Q: What are the target and the starting design, and how do they fit together?

A: The target is the probable 2-keto-3-deoxy-galactonate aldolase YagE from Enterobacterales, and the binder is a 74-residue minibinder.

Target: MADLNKFRGVFPPVPTIFDTNGQLDTPGNGRLIDKLVDDGVDGMLILGSGGEFCHMPKEQRFEVAEFAVKHIAGRVPVLLGISSPSTQEVIEFGLHADKLGVDAVLVLNPYYALLNDDFIYHHFRTVAENICSPVILYNFPALTGQRYQR

Starting design: SPRPKYPLILIIEVEDMEEAREKVEEVLEEIEESPEDDFGVRDFEMIQFVDEDGELLADIEIDDDGNPEVYYND

Predicted complex (target, then binder):
Amino acid sequence: MADLNKFRGVFPPVPTIFDTNGQLDTPGNGRLIDKLVDDGVDGMLILGSGGEFCHMPKEQRFEVAEFAVKHIAGRVPVLLGISSPSTQEVIEFGLHADKLGVDAVLVLNPYYALLNDDFIYHHFRTVAENICSPVILYNFPALTGQRYQR
Amino acid sequence: SPRPKYPLILIIEVEDMEEAREKVEEVLEEIEESPEDDFGVRDFEMIQFVDEDGELLADIEIDDDGNPEVYYND
């Protein structure tokens, strides 16, 4: 059984800092992460904002995740956002997260709220079945039995 | 079909503690009513109720036997 206590507390979303050339500002991101650790946060959410990661090419999402996890170096728990409209892309990010050894991955409800509940449940179930990290679901549809399976 | 034993955690955003208490009761009722073999509320090891600032208002921890334990951060 995983230690669920590490998922309680303050997990601020950590913004990603880029230089004027659009490249990852490694010193700036490092200082921000170090400051948050010194401020006593209980953990960090990396790439948790849709407004942020929807503008990143896939390779840049890998770069940000890799830097952040390595720089945090286990000082606090890491939640990594792996959301994408594509289930296969979410799995690809999740398998990368498994190799990085994150504490959990965060999957937002798919961007297109027009999808029916069966597709949304299949999306999350398929992701969870194909990765090894704990999965955190955010804004999951209402928890009544009518939404999961009749 | 077999289910992986990896932890699933659900976060539900609520407005305040009053809504958190209402949603907790809804989830507890759903746990009582859900079949054990279906993907649903029993598949989550933890369900957190947070406000818009991400502050934890309540959580439900579900043990290996499917028994919920409620915590209110009041």

The structures and binding effects described here are computed, not measured. The binder's first strand and the residue before it pair, backbone to backbone, with target Val135, Leu137 and Asn139. Binder Phe39 rests against target Tyr121, while binder Asp59 and Glu61 form salt bridges with target Arg8. This design is the current lead, and every mutation is in the binder.

Q: What do Pro7Gln and Asp59Glu do?

A: The predicted effect is neutral. Just before the first strand, Gln7 keeps proline's contact with target Pro134 and backbone bond to Val135. In the third strand, Glu59 preserves the salt bridge to target Arg8, although the binder shifts.

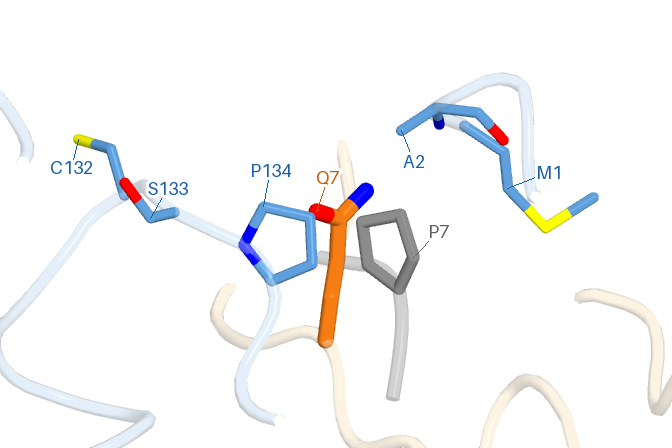
Pro7Gln near target Pro134, with the old side chain gray, the new one orange and target residues blue. Throughout, dashed lines are the polar contacts of just the one model drawn; the text counts only contacts that most of the models share.

Q: And Tyr6Phe with Asp64Glu?

A: They are predicted to be harmless. Without its hydroxyl, the ring at loop position 6 still meets target Cys132 and adds Ser133 as the binder shifts. Loop residue 64 loses only a faint contact with target Met1.

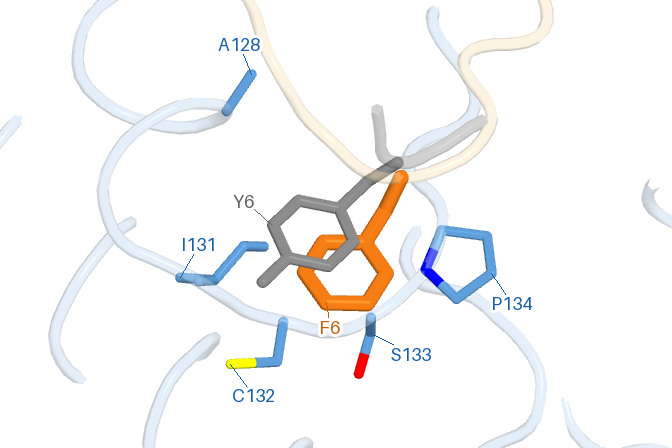
Tyr6Phe beside target Cys132 and Ser133.

Q: What about Leu10Phe and Phe39Ile?

A: There is no predicted gain or loss. In the first strand, Phe10 keeps target Leu137 and trades Leu143 for Asn139. Loop residue 39 still meets target Tyr121, and both positions remain hydrophobic.

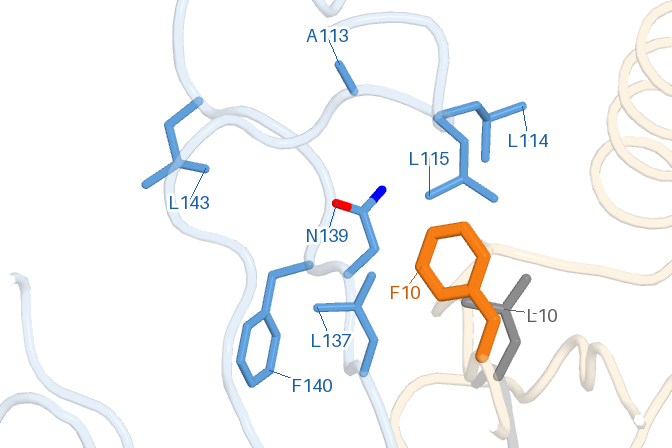
Leu10Phe among target Leu137, Asn139 and Leu143.

Q: How do Leu10Met and Glu30Arg fare?

A: The variant is a comparable predicted binder. Met10 holds target Leu137 but gives up Leu143. Position 30, in the first helix, only skims the target with either charge, which may explain the tolerance.

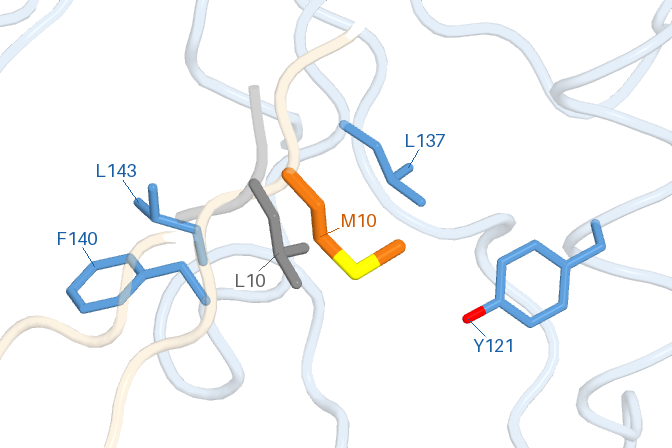
Leu10Met near target Leu137 and Leu143.

Q: What comes of Leu8Phe and Ile9Asn?

A: Predicted binding is about unchanged. In the first strand, Phe8 adds target Ala128 to its contact with Val135. Asn9 loses isoleucine's packing against target Phe7 and Ile136 but retains the backbone pairing, so gains and losses may cancel.

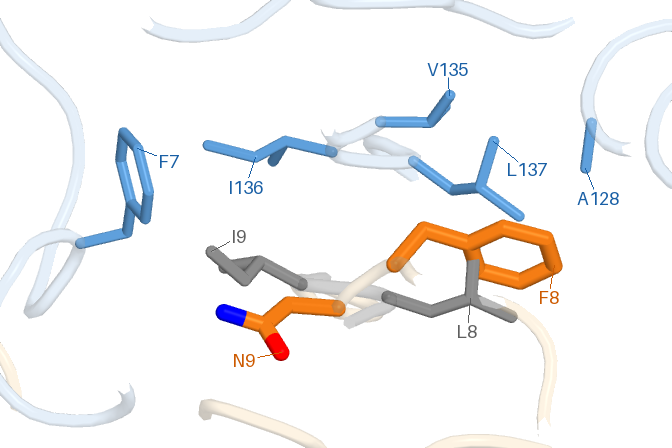
Ile9Asn and Leu8Phe with target Phe7, Ala128, Val135 and Ile136.

Q: What happens with Pro4Met and Tyr6Lys?

A: They give a large predicted gain, and this variant becomes the current lead. In the opening loop, Pro4 hardly reached target Ala128, whereas Met4 lies against Ala128 and Glu129. Lys6 keeps tyrosine's contact with target Cys132, adds Ile131 and Val135, and hydrogen-bonds to the backbone of Ala128 and Ile131. Its amine plausibly suits the free carbonyls at this helix end, though either mutation could drive the gain.

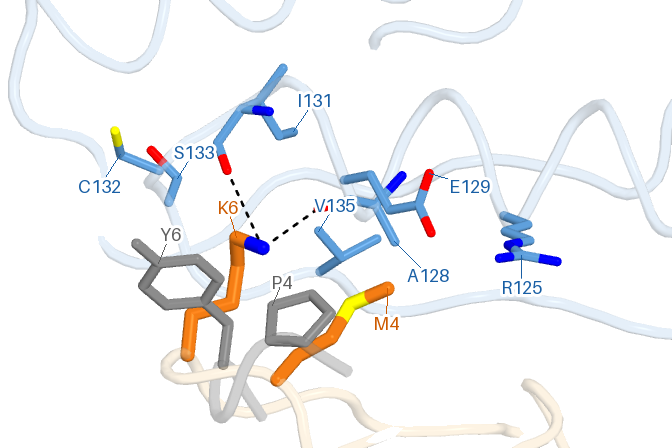
Tyr6Lys and Pro4Met around target Ala128, Glu129, Ile131 and Cys132.

Q: How about Phe39Leu and Phe44Tyr?

A: This is a poorer predicted binder. Leu39 keeps target Tyr121 and gains Phe124, but loses Arg125 and the backbone bond to Tyr121. Loop residue Tyr44 adds target Leu143 to Leu137, though its hydroxyl may suit these nonpolar neighbors poorly.

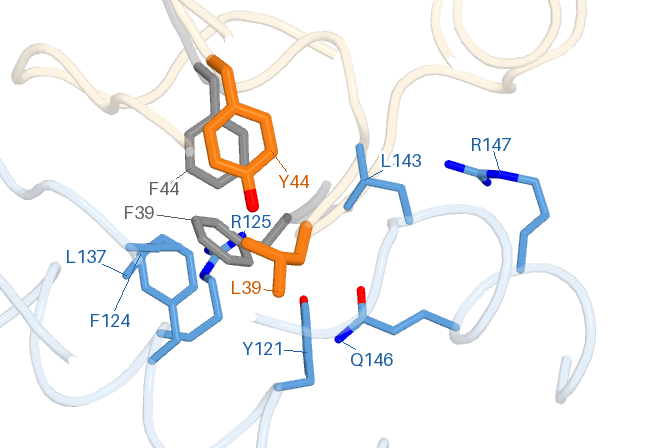
Phe39Leu and Phe44Tyr near target Tyr121, Phe124, Leu137 and Leu143.

Q: And Leu10Glu with Asp53Tyr?

A: The predicted effect is negative. Glu10 leaves target Leu137 and hydrogen-bonds to Tyr121 and Asn139, which may not repay the cost of partly burying a charge. Loop position 53 has no lasting contact either way.

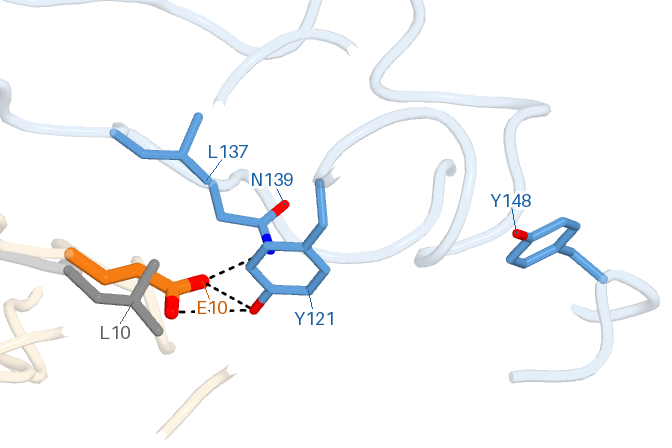
Leu10Glu among target Tyr121, Leu137 and Asn139.

Q: What do Glu19Asp and Val41Gln do?

A: They are predicted to be harmful. Helix position 19 stays off the target, and loop residue 41 goes from no stable contact to brushing target Leu143. The contacts do not explain the loss.

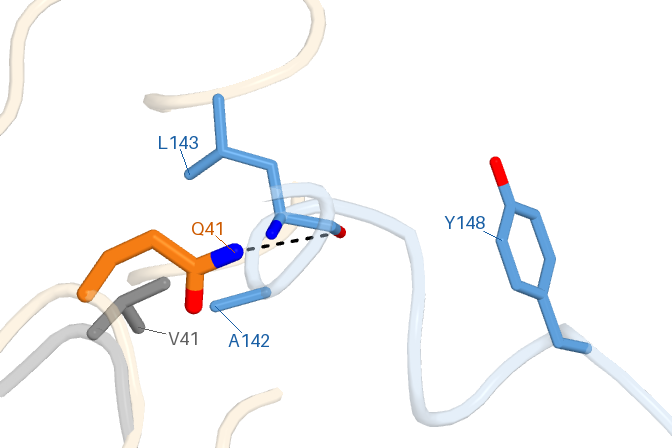
Val41Gln near target Ala142 and Leu143.

Q: What about Met4Asp and Ile12Trp?

A: The pair is predicted to destabilize the complex. Short, charged Asp4 loses methionine's contacts with target Ala128 and Glu129, and Glu129 may repel it. In the first strand, Ile12 only grazed target Asn139, and bulky Trp12 does little more, grazing Phe140 too.

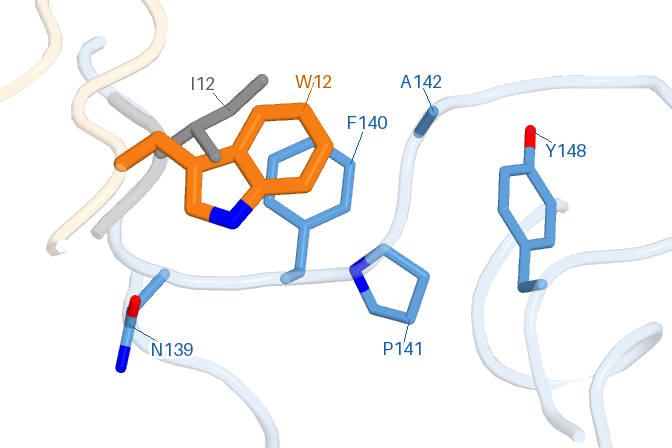
Ile12Trp beside target Asn139 and Phe140.

Q: How do Leu10Ile and Glu13Asp fare?

A: The result is a large predicted loss. Ile10 retains only a light touch on target Leu137, perhaps because branching near the backbone fits badly here. Its strand neighbor Asp13 turns a faint contact with target Tyr138 into packing and a hydrogen bond, so an added bond does not guarantee improvement.

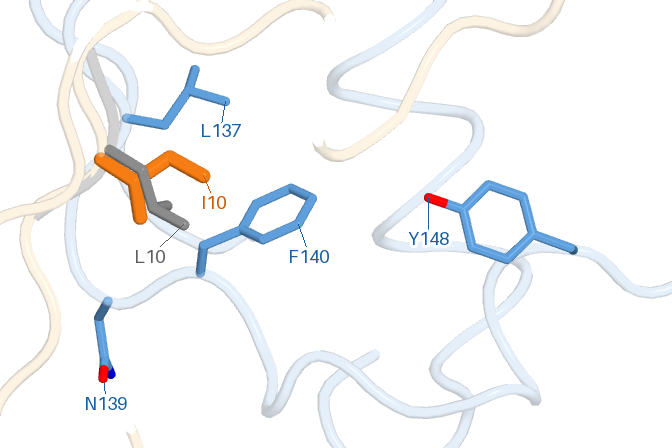
Leu10Ile near target Leu137 and Phe140.

Q: And Phe39Glu with Glu61Val?

A: They make a poorer predicted binder. Glu39 gains a salt bridge to target Arg125 but loses the backbone bond to Tyr121. In the third strand, uncharged Val61 gives up the salt bridge to target Arg8. Either loss could matter.

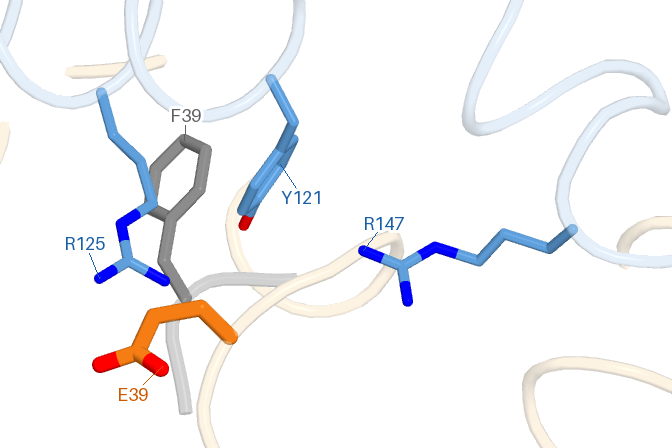
Phe39Glu with target Tyr121 and Arg125.

Q: What comes of Leu10Met and Glu45Met?

A: These are predicted to be harmless. The binder shifts, and flexible Met10 moves from target Leu137 to Tyr121. Loop position 45 stays at the fringe, near target Leu4.

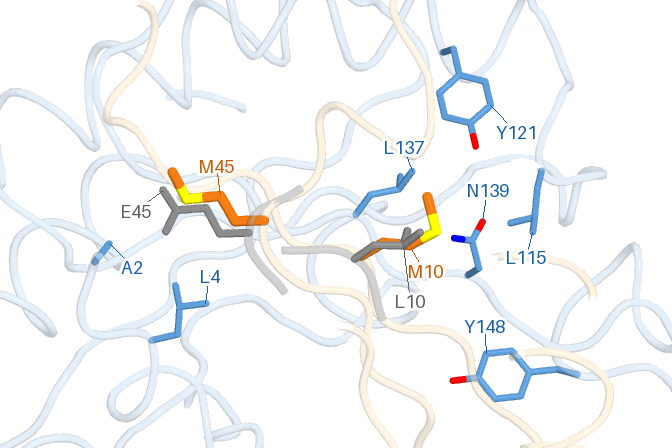
Leu10Met and Glu45Met with target Leu4, Tyr121 and Leu137.

Q: What about Met46Arg and Ile62Val?

A: The predicted effect is negative. In the second strand, Arg46 keeps target Leu4 and hydrogen-bonds to Asn5, but loses Arg8, possibly through charge repulsion. Third-strand residue 62 drops a marginal contact with target Met1, and the binder shifts.

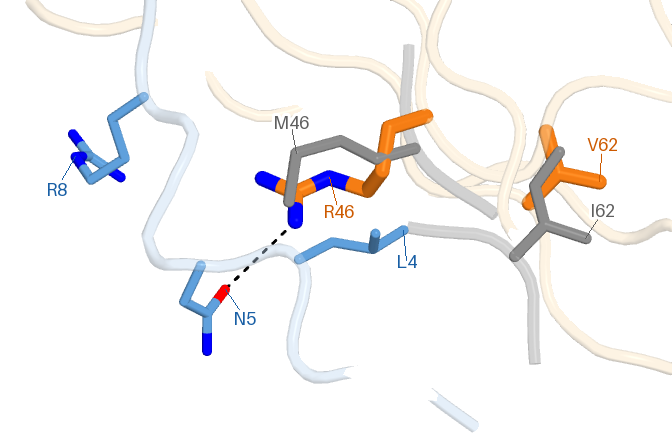
Met46Arg and Ile62Val with target Leu4, Asn5 and Arg8.

Q: How do Glu45Asn and Asp59Glu fare?

A: They are predicted to stabilize the complex, and the variant becomes the current lead. Asn45 sheds a charge and, like glutamate, only skims target Leu4, while Glu59 maintains the salt bridge to target Arg8. Elsewhere, binder Pro7 gains target Leu4 and binder Glu13 settles against target Tyr138. The mutated residues' own contacts hardly explain the gain.

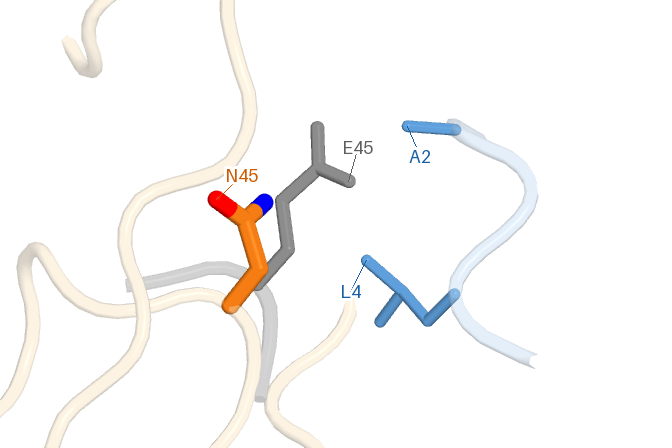
Glu45Asn beside target Ala2 and Leu4.

Q: What happens with Phe44Tyr and Glu61Ala?

A: There is a predicted loss. As the binder shifts, Tyr44 keeps target Leu137 but loses Tyr121 and Phe124. Ala61 forfeits both the contact with target Leu4 and the salt bridge to Arg8. Both positions have changed in earlier losing variants, though never alone.

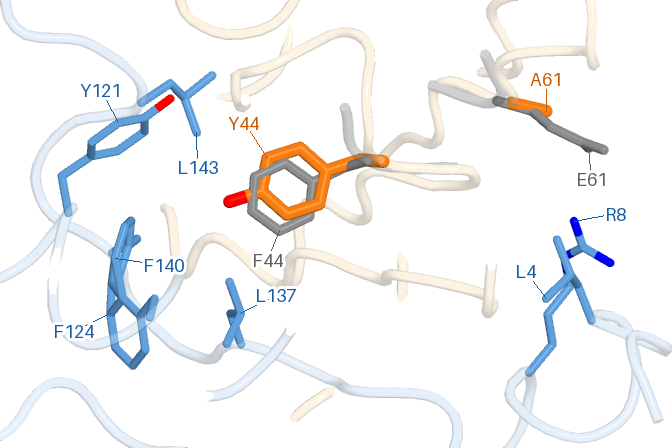
Phe44Tyr and Glu61Ala with target Leu4, Arg8, Tyr121, Phe124 and Leu137.

Q: And Pro7Arg with Phe39Val?

A: This is a far poorer predicted binder. Arg7 keeps target Pro134 but exchanges Ala2 and Leu4 for Met1. Small Val39 holds target Tyr121 while losing Phe124 and Arg125. The binder shifts and its Lys6 loses the hydrogen bonds to the target backbone, which may account for much of the damage.

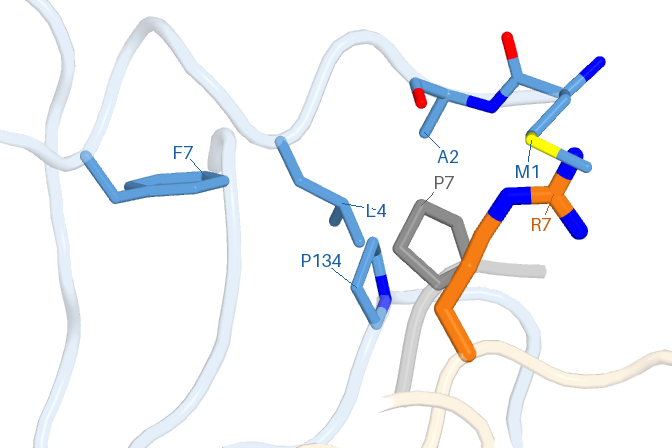
Pro7Arg near target Met1, Ala2, Leu4 and Pro134.

Q: What do Pro7Ile and Leu8Met do?

A: They bring a large predicted gain and become part of the current lead. Ile7 keeps target Ala2, Pro134 and the backbone bond to Val135, and trades Leu4 for Phe7. A branched hydrophobic side chain plausibly suits this nonpolar spot at the strand's entrance. Met8 retains target Val135 but loses Phe124, and neither mutation is tested alone.

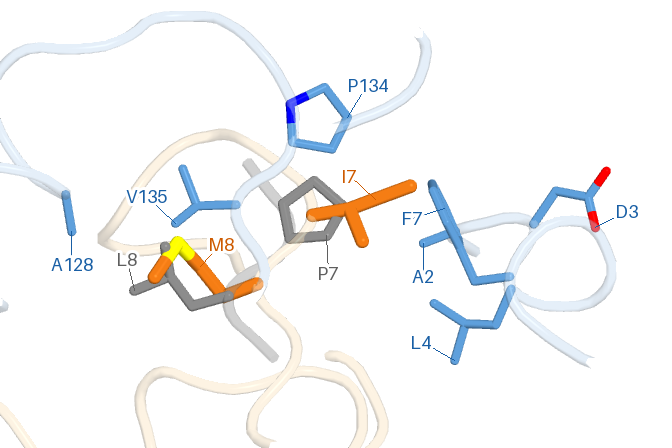
Pro7Ile and Leu8Met with target Ala2, Phe7, Pro134 and Val135.

Q: Which design is best overall?

A: This last variant, a far better predicted binder than the start, with a confidently modelled interface. It carries Pro4Met, Tyr6Lys, Pro7Ile, Leu8Met, Glu45Asn and Asp59Glu.

Final design: SPRMKKIMILIIEVEDMEEAREKVEEVLEEIEESPEDDFGVRDFNMIQFVDEDGELLAEIEIDDDGNPEVYYND

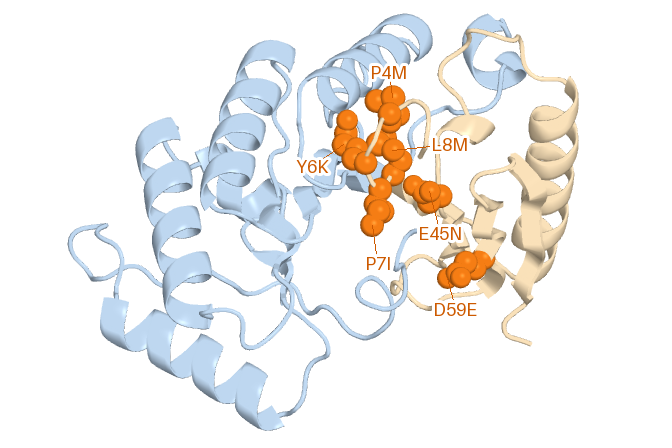
The final complex, with the target pale blue, the binder pale orange and side chains that differ from the start as orange spheres.

Q: What does this target want from a binder?

A: The predictions favor a strand paired along target Val135 to Asn139, with mostly hydrophobic side chains at binder positions 7 to 11. Ahead of it, they favor Met4 against target Ala128 and Glu129, and Lys6 bonded to the target backbone at the helix end. They also favor keeping binder Phe39 near target Tyr121, binder Phe44 against target Leu137, and acidic residues at 59 and 61 facing target Arg8.

Binder position 10 tolerates leucine, methionine or phenylalanine, while variants with glutamate or isoleucine there are poorer predicted binders. The predictions also discourage aspartate at 4, arginine at 7 or 46, tyrosine at 44, a small or acidic residue at 39, and losing the charge at 61. Because the mutations come in pairs, each individual preference remains an inference.